# A nanobody against a pyruvate/ketoisovalerate oxidoreductase domain

The starting design was a nanobody that lay against its target mainly through CDR3, with CDR1 and part of the framework on either side. The target was a protein containing a pyruvate/ketoisovalerate oxidoreductase catalytic domain, possibly represented here by one domain alone.

Target sequence: MNIRFTGFGGQGIILSGVIYGWAAILDNKNAIQTQSYGSSARGGACKCDVIIQDSYIYELVPSGNDILVAFSQPAFEKYKKSLIKNGLLFYDSDLVNIDKFDAESYSISATDIAFKEFGQKLFANIIMLGFLNAKTSIINPEAIEESIRHYVPSKFADTNIKAFKLGMKLN

Starting design: QVQLVESGGGLVQAGDSLRLSCAASGRMEFLRAMGWFRQAPGKERERVASIDLSSGSTDYADSVKGRFTISRDNAKRTLYLQMNTLKPEDTAVYYCAALLLREWLYWGQGTQVTVSS

Predicted complex (target, then binder):
């Protein structure tokens, strides 16, 4: 399972990937996480890849992403071709217009919901993580909550868990 | 969550038949296939049979072709493995599994099948 989180730097793209990768380990799966920061004049798109495999069966990691998560238009345009033919696209509908892109896609107004519910747009990535995992059931939600507590400062852990749980209830 | 629960394992003699069942529950939306895997002591887990949930196409390991039949009942959300002409080398723990996109991520706890000579 190859999952790509992508957007701008500062949108918590790397944090989302790190949280999800560690949650997979806590859920008794194998996971590999890789990062890339964009610094181009075309918007500085960044990505984080999370590869999740069952601990009982090792397969060669096939090319392309099974799931692409997009938080910016430049990141969507840059990485949309990495999505496999029957892969899933998740995107923030406040920030991305997919036009007529031919993929099975799911969206939420993650930025607007983050602002309305928590007063800050920075929770959009964690809301999307909750939405993604509720749709796909890749990782046990308790493992994701534990991973959030591990990576976010303890002062903000409860708010991020609320954001994650809110995302699981959407759509 | 997808939950898979196997049943129908047991002790049988060579030449006997046995039918395994797997009850599936939870969110099934992105499942592409289901299958039966087995693991003998000290051996790697191997695919025995699989069925594509869209086309109904089946695939079998060479060692079980003509003896085993995978089937499903969509109304009951149940996967079956009919095992005929059982041999001692079929002795293993049998697992029900489901393919999420390109990865076998969901597994049952397994059911023991023992074939005595």
């Amino acid at each position: 399972m190859n999952i790509r989180f992508t957007g701008f730097g500062g949108q918590g793209i790397i944090l989302s990937g790190v949280i999800y990768g560690w949650a997979a380990i806590l859920d008794n799966k194998n996971a590999i996480q890789t990062q890339s920061y964009g610094s181009s004049a075309r918007g500085g798109a960044c990505k984080c890849d999370v590869i999740i495999q069952d601990s009982y069966i090792y397969e060669l990691v096939p090319s392309g992403n099974d799931i692409l998560v997009a938080f910016s238009q430049p990141a969507f345009e840059k990485y949309k071709k990495s999505l496999i033919k029957n892969g899933l696209l998740f995107y923030d509908s406040d920030l991305v217009n997919i036009d007529k892109f031919d993929a099975e896609s799911y969206s939420i107004s993650a930025t607007d919901i983050a602002f309305k519910e928590f007063g800050q747009k920075l929770f959009a990535n964690i809301i999307m993580l909750g939405f993604l995992n509720a749709k796909t059931s890749i990782i046990n939600p308790e493992a994701i909550e534990e991973s959030i507590r591990h990576y976010v400062p303890s002062k903000f852990a409860d708010t991020n868990i609320k954001a994650f749980k809110l995302g699981m209830k959407l759509n | 969550q997808v939950q898979l629960v196997e049943s129908g394992g047991g002790l049988v003699q060579a030449g006997d038949s046995l039918r395994l069942s797997c009850a599936a529950s939870g969110r099934m939306e992105f499942l592409r296939a289901m299958g039966w895997f087995r693991q003998a002591p000290g051996k790697e887990r191997e695919r025995v049979a699989s069925i594509d949930l869209s086309s109904g196409s089946t695939d079998y390991a060479d060692s079980v072709k003509g003896r085993f039949t995978i089937s499903r009942d969509n109304a009951k959300r149940t996967l079956y493995l009919q095992m005929n002409t059982l041999k001692p080398e079929d002795t293993a723990v049998y697992y029900c599994a489901a393919l999420l996109l390109r990865e076998w991520l969901y597994w049952g706890q397994g059911t023991q099948v023992t074939v005595s000579s």

All structures and effects described here came from computational prediction, and real binding may differ. Residues are numbered sequentially along each chain, without an antibody numbering scheme.

In CDR3, L100 and L101 covered a nonpolar patch formed by target M1, I67, L88 and I138, while R102 made a salt bridge with target D66. In CDR1, F30 rested on target L88, Y106, K135 and T136. Framework residues F37, R45 and W107 met the target loop bearing D54, Y56 and I57. Each mutant was made from, and compared with, the best design so far, called the working design.

## CDR3 and the edge of CDR1

With L100F/L105I in CDR3, binding to the target was predicted to be poorer. Binder L100 had packed against target M1 and I138, and L105 against target K29, but the mutant could not be placed with confidence. A rigid ring at 100 or branching near the backbone at 105 may have disturbed the fit, though the two effects could not be separated. Neither edit was kept.

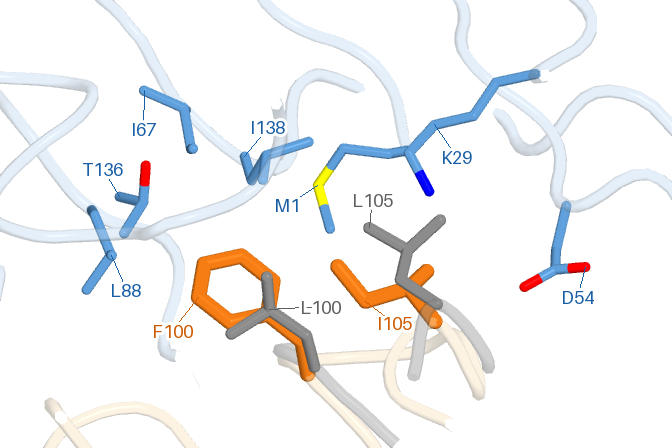
L100F/L105I near target M1, K29, I138 and their neighbors, with old side chains in gray, new ones in orange and target residues in blue. Each close-up shows one of several predicted models, with close polar atoms joined by dashes; the text counts only contacts that most of the models share.

Under L99K, also in CDR3, predicted binding was better. Neither leucine nor lysine made a steady contact with the target. Elsewhere, binder F30 gained a contact with target E104, and L105 lost its contact with target K29. These shifts did not explain the gain, which may have come indirectly through the shape of the loop. L99K entered the working design.

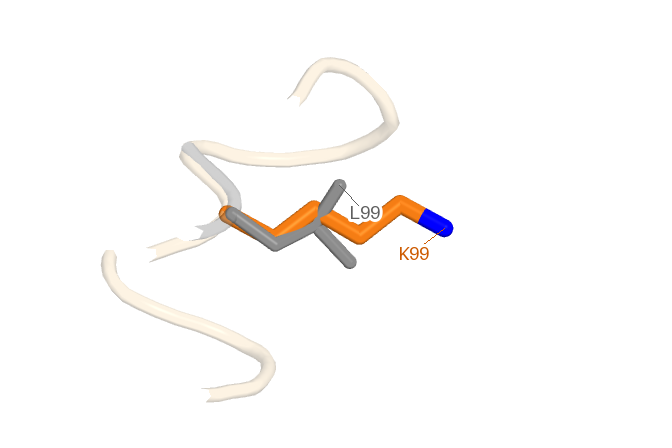
L99K, with no target residue close enough to be drawn.

For the R27Q/E103A variant, modelled binding improved. In CDR1, R27 had lain against target K135, bringing two positive charges together, whereas the neutral glutamine only grazed target A134, K135 and S137. In CDR3, alanine preserved the contact that E103 had made with target M1, without carrying a charge to that nonpolar side chain. Binder E29 now hydrogen-bonded to target Y106, close to target E104, while W107 lost a hydrogen bond to target D54. Either edit could have supplied the gain, and both were carried forward.

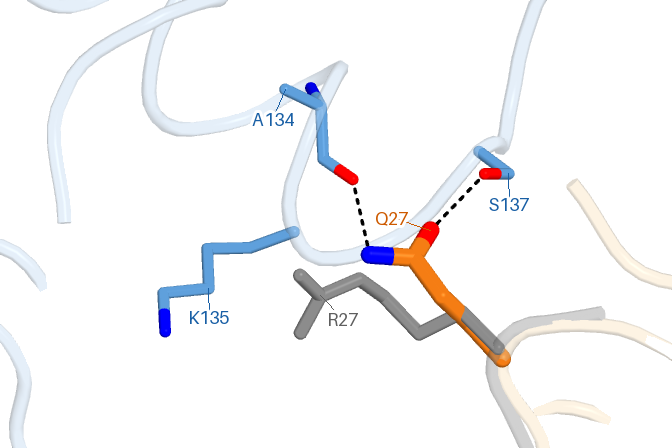
R27Q beside target A134, K135 and S137.

## CDR3 around target M1 and I57

If L105E was made, binding was expected to be much poorer. In the working design, this CDR3 leucine lay against target M1, K29 and Q53, and with glutamate no reliable binding arrangement emerged. A nearby lysine might seem to invite an acid, but much of a lysine side chain is hydrocarbon. The site probably needed nonpolar packing more than an opposite charge, and leucine stayed.

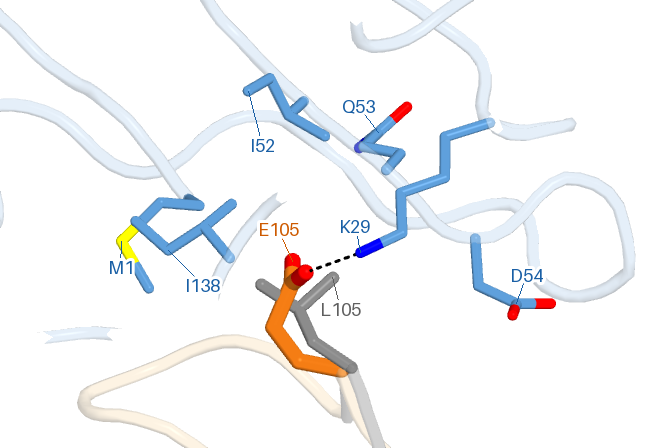
L105E among target M1, K29, I52, Q53, D54 and I138.

Under L100M, computed binding was essentially unaffected. The leucine had touched target M1 and I138, and methionine kept M1 while exchanging I138 for T136. A flexible nonpolar chain of similar size apparently served about as well. With no clear advantage, the edit was not adopted.

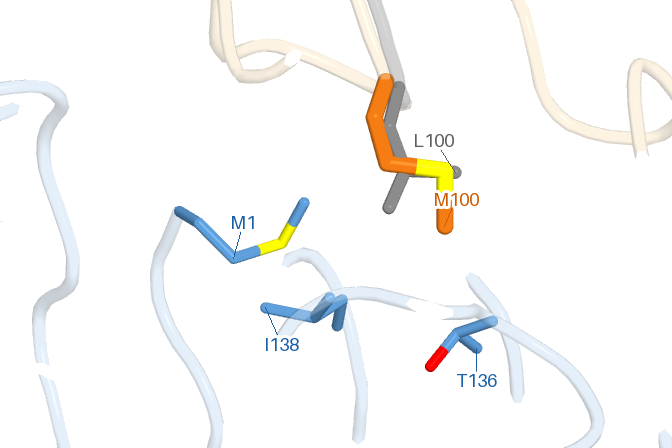
L100M with target M1, T136 and I138.

For the W104N variant, predicted binding deteriorated sharply. This CDR3 tryptophan had packed against target I57, and without it the model found no convincing placement for the nanobody. Small, polar asparagine could offer an isoleucine little of the broad surface of an indole ring. The ring may also have supported the loop itself, and it was retained.

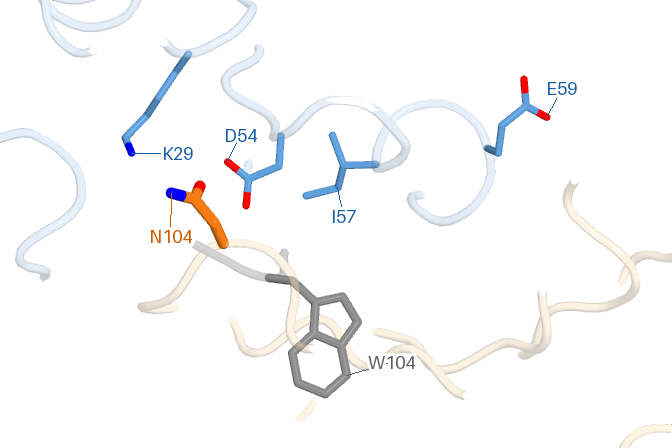
W104N near target K29, D54, I57 and E59.

With L105F, binding was likely to be poorer. Phenylalanine still touched target K29, but it gave up the leucine's contacts with M1 and Q53 and reached I52 and I138 instead. Nonpolar character alone was therefore not enough at this position. Taken with the glutamate mutant, the result suggested that both the shape and the chemistry of leucine mattered, and the working design was unchanged.

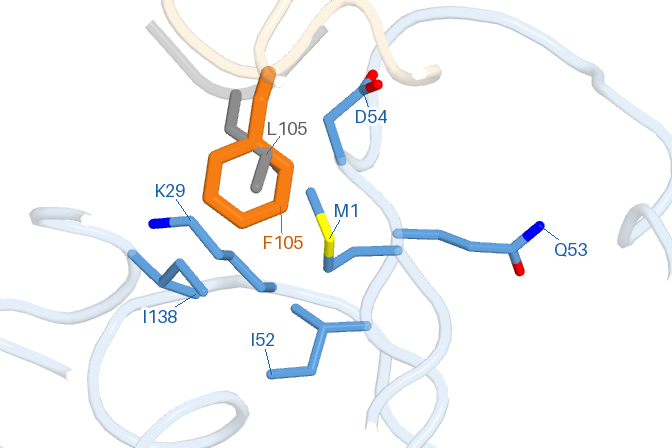
L105F among target M1, K29, I52, Q53, D54 and I138.

## The surface around target L88 and D66

Under F30G in CDR1, modelled binding was far worse. The phenyl ring had spanned target L88, E104, Y106, K135 and T136, while glycine barely reached L88. Binder E29 traded its hydrogen bond with target Y106 for simple packing and no longer sat close to E104, and binder W104 lost target I57. Removing the ring probably left the patch uncovered and loosened the wider interface, so the edit was discarded.

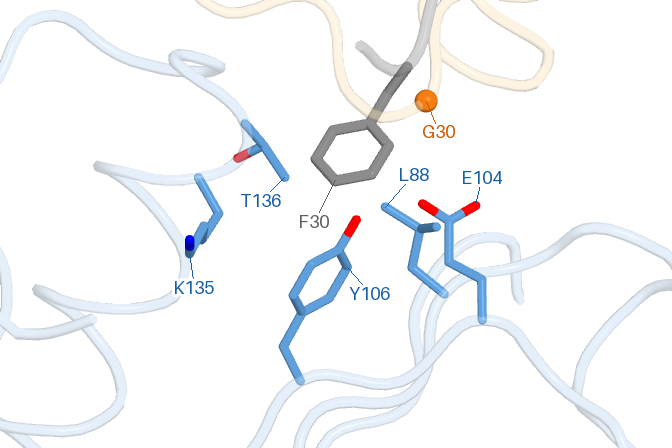
F30G facing target L88, E104, Y106, K135 and T136.

For the R102L variant, computed binding fell steeply. This CDR3 arginine had packed against target P62, D66 and I84, hydrogen-bonded to the backbone of S63 and G64, and formed the salt bridge with D66. The mutant yielded no trustworthy complex. Leucine has neither the charge nor the hydrogen-bond donors of a guanidinium group, which plausibly accounted for the loss. Arginine remained.

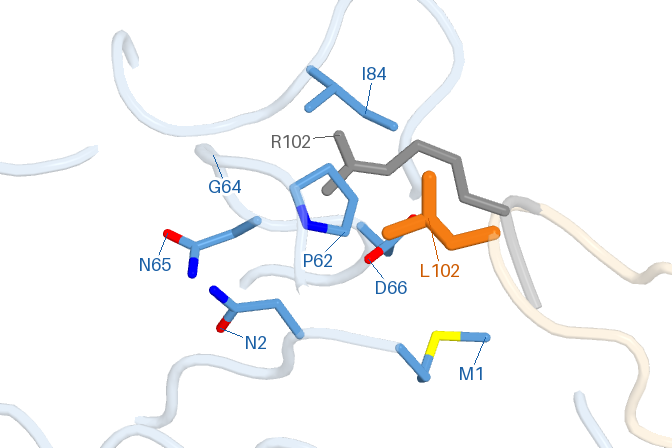
R102L laid onto the earlier design's pose, near target P62, G64, D66, I84 and their neighbors.

If L101F was made, binding was expected to be much weaker. The CDR3 leucine had nestled among target M1, D66, I67 and L88, whereas the position of the mutant on the target was uncertain. Since both side chains are nonpolar, size and shape were the likelier cause, with the flat ring too bulky for the space. This edit was also set aside.

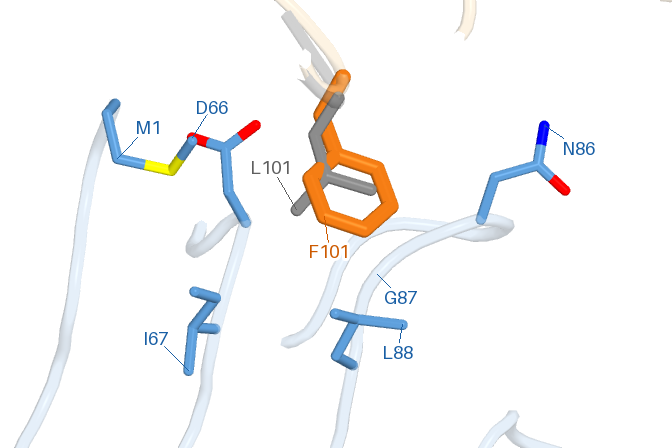
L101F laid onto the earlier design's pose, near target M1, D66, I67, N86, G87 and L88.

## Position 103 and the CDR1 loop

Under A103L, predicted binding was worse. Alanine had touched only target M1, and leucine added I52, Q53 and D54. At the same time, binder W104 lost target I57 and binder L105 lost target M1. The larger side chain seemed to win its contacts by displacing its neighbors, so a local gain in packing cost the loop as a whole. Alanine was kept.

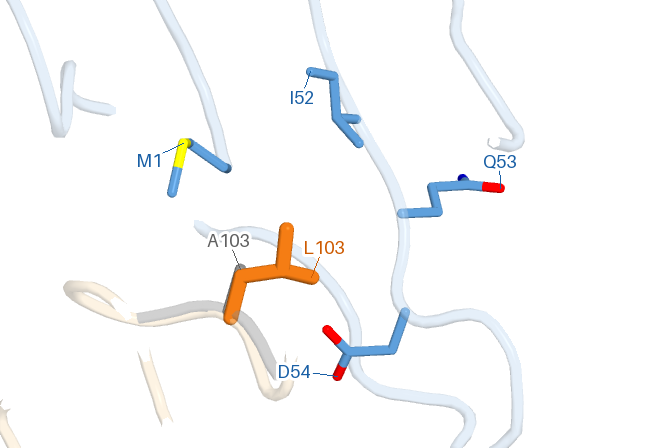
A103L beside target M1, I52, Q53 and D54.

For the F30A variant, modelled binding deteriorated greatly. Alanine held none of the ring's contacts with target L88, E104, Y106, K135 and T136. Binder W107 regained its hydrogen bond to target D54, and binder E29 was no longer close to target E104, but neither change compensated. Because alanine lacks the unusual backbone freedom of glycine, the missing ring was the simplest explanation for both results. F30 stayed.

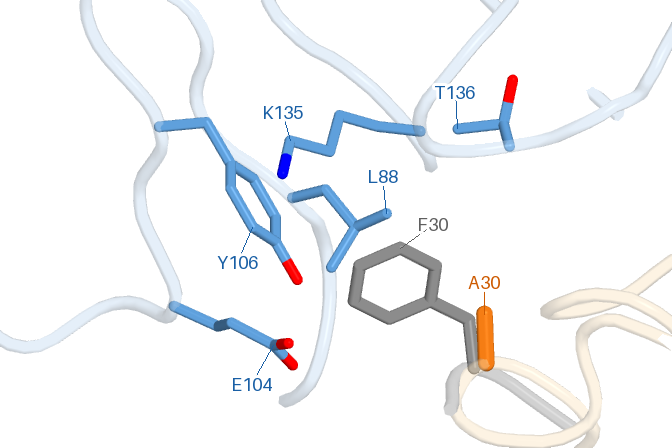
F30A facing target L88, E104, Y106, K135 and T136.

With E29K in CDR1, binding was predicted to be better. The glutamate had hydrogen-bonded to target Y106 while sitting near target E104, another negative charge. Lysine kept a hydrogen bond to that tyrosine and removed the like-charge pairing, although binder Q1 lost a backbone hydrogen bond to target S137. No salt bridge appeared, so relief of repulsion was the more likely benefit. E29K joined the working design.

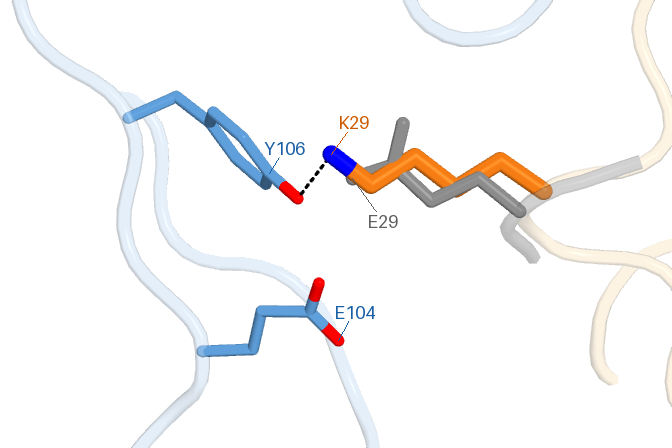
E29K with target E104 and Y106.

Under the reversion Q27R, computed binding was about the same. Glutamine had brushed target K135 and S137, and arginine made similarly faint contact with these and A134. Position 27 thus appeared tolerant, which hinted that E103A had supplied the earlier joint gain, although the neighboring E29K made the comparison imperfect. Glutamine was left in place.

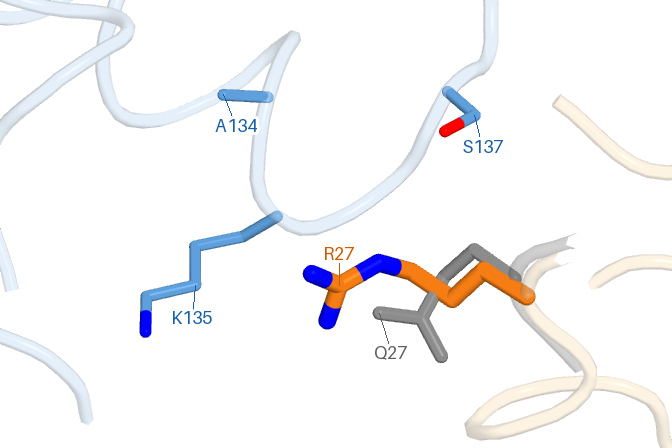
Q27R beside target A134, K135 and S137.

For the F30I variant, predicted binding dropped markedly. Of the ring's partners, target L88, Y106, K135 and T136, isoleucine reached only T136. Binder K29 lost its hydrogen bond to target Y106, while the binder's own Y106 gained packing against target S137. Even a sizeable aliphatic side chain apparently lacked the reach and flat face of phenylalanine, and the edit was not kept.

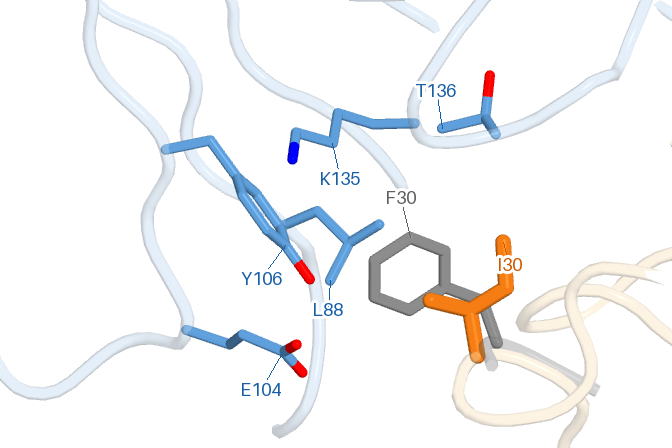
F30I facing target L88, E104, Y106, K135 and T136.

## The interface as a whole

The best design carried R27Q/E29K/L99K/E103A. It was predicted to bind far better than the starting design, with moderate confidence in the modelled interface.

Final design: QVQLVESGGGLVQAGDSLRLSCAASGQMKFLRAMGWFRQAPGKERERVASIDLSSGSTDYADSVKGRFTISRDNAKRTLYLQMNTLKPEDTAVYYCAAKLLRAWLYWGQGTQVTVSS

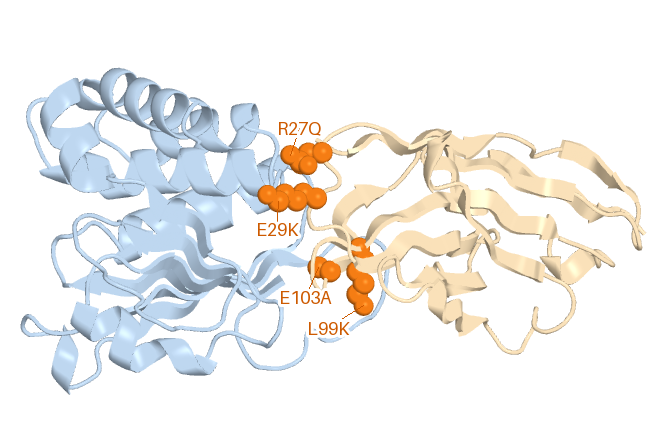
The final complex, with the target in pale blue, the binder in pale orange and the side chains that differ from the start as orange spheres.

The predictions favored a binder anchored by phenylalanine at 30 over target L88 and Y106, leucine at 101 against target M1, I67 and L88, arginine at 102 on target D66, and tryptophan at 104 on target I57. Leucine suited 105, while 100 accepted leucine or methionine. Binder R32, F37, R45, Y106 and W107 also made contacts but were never varied.

Around these anchors, the predictions favored small alanine at 103, lysine at 29 near target E104 and, for unclear reasons, lysine at 99. Position 27 took glutamine or arginine. They argued against smaller side chains at 30 and 104, loss of the charge and hydrogen bonds at 102, acids at 29 and 105, and added bulk at 101, 103 and 105.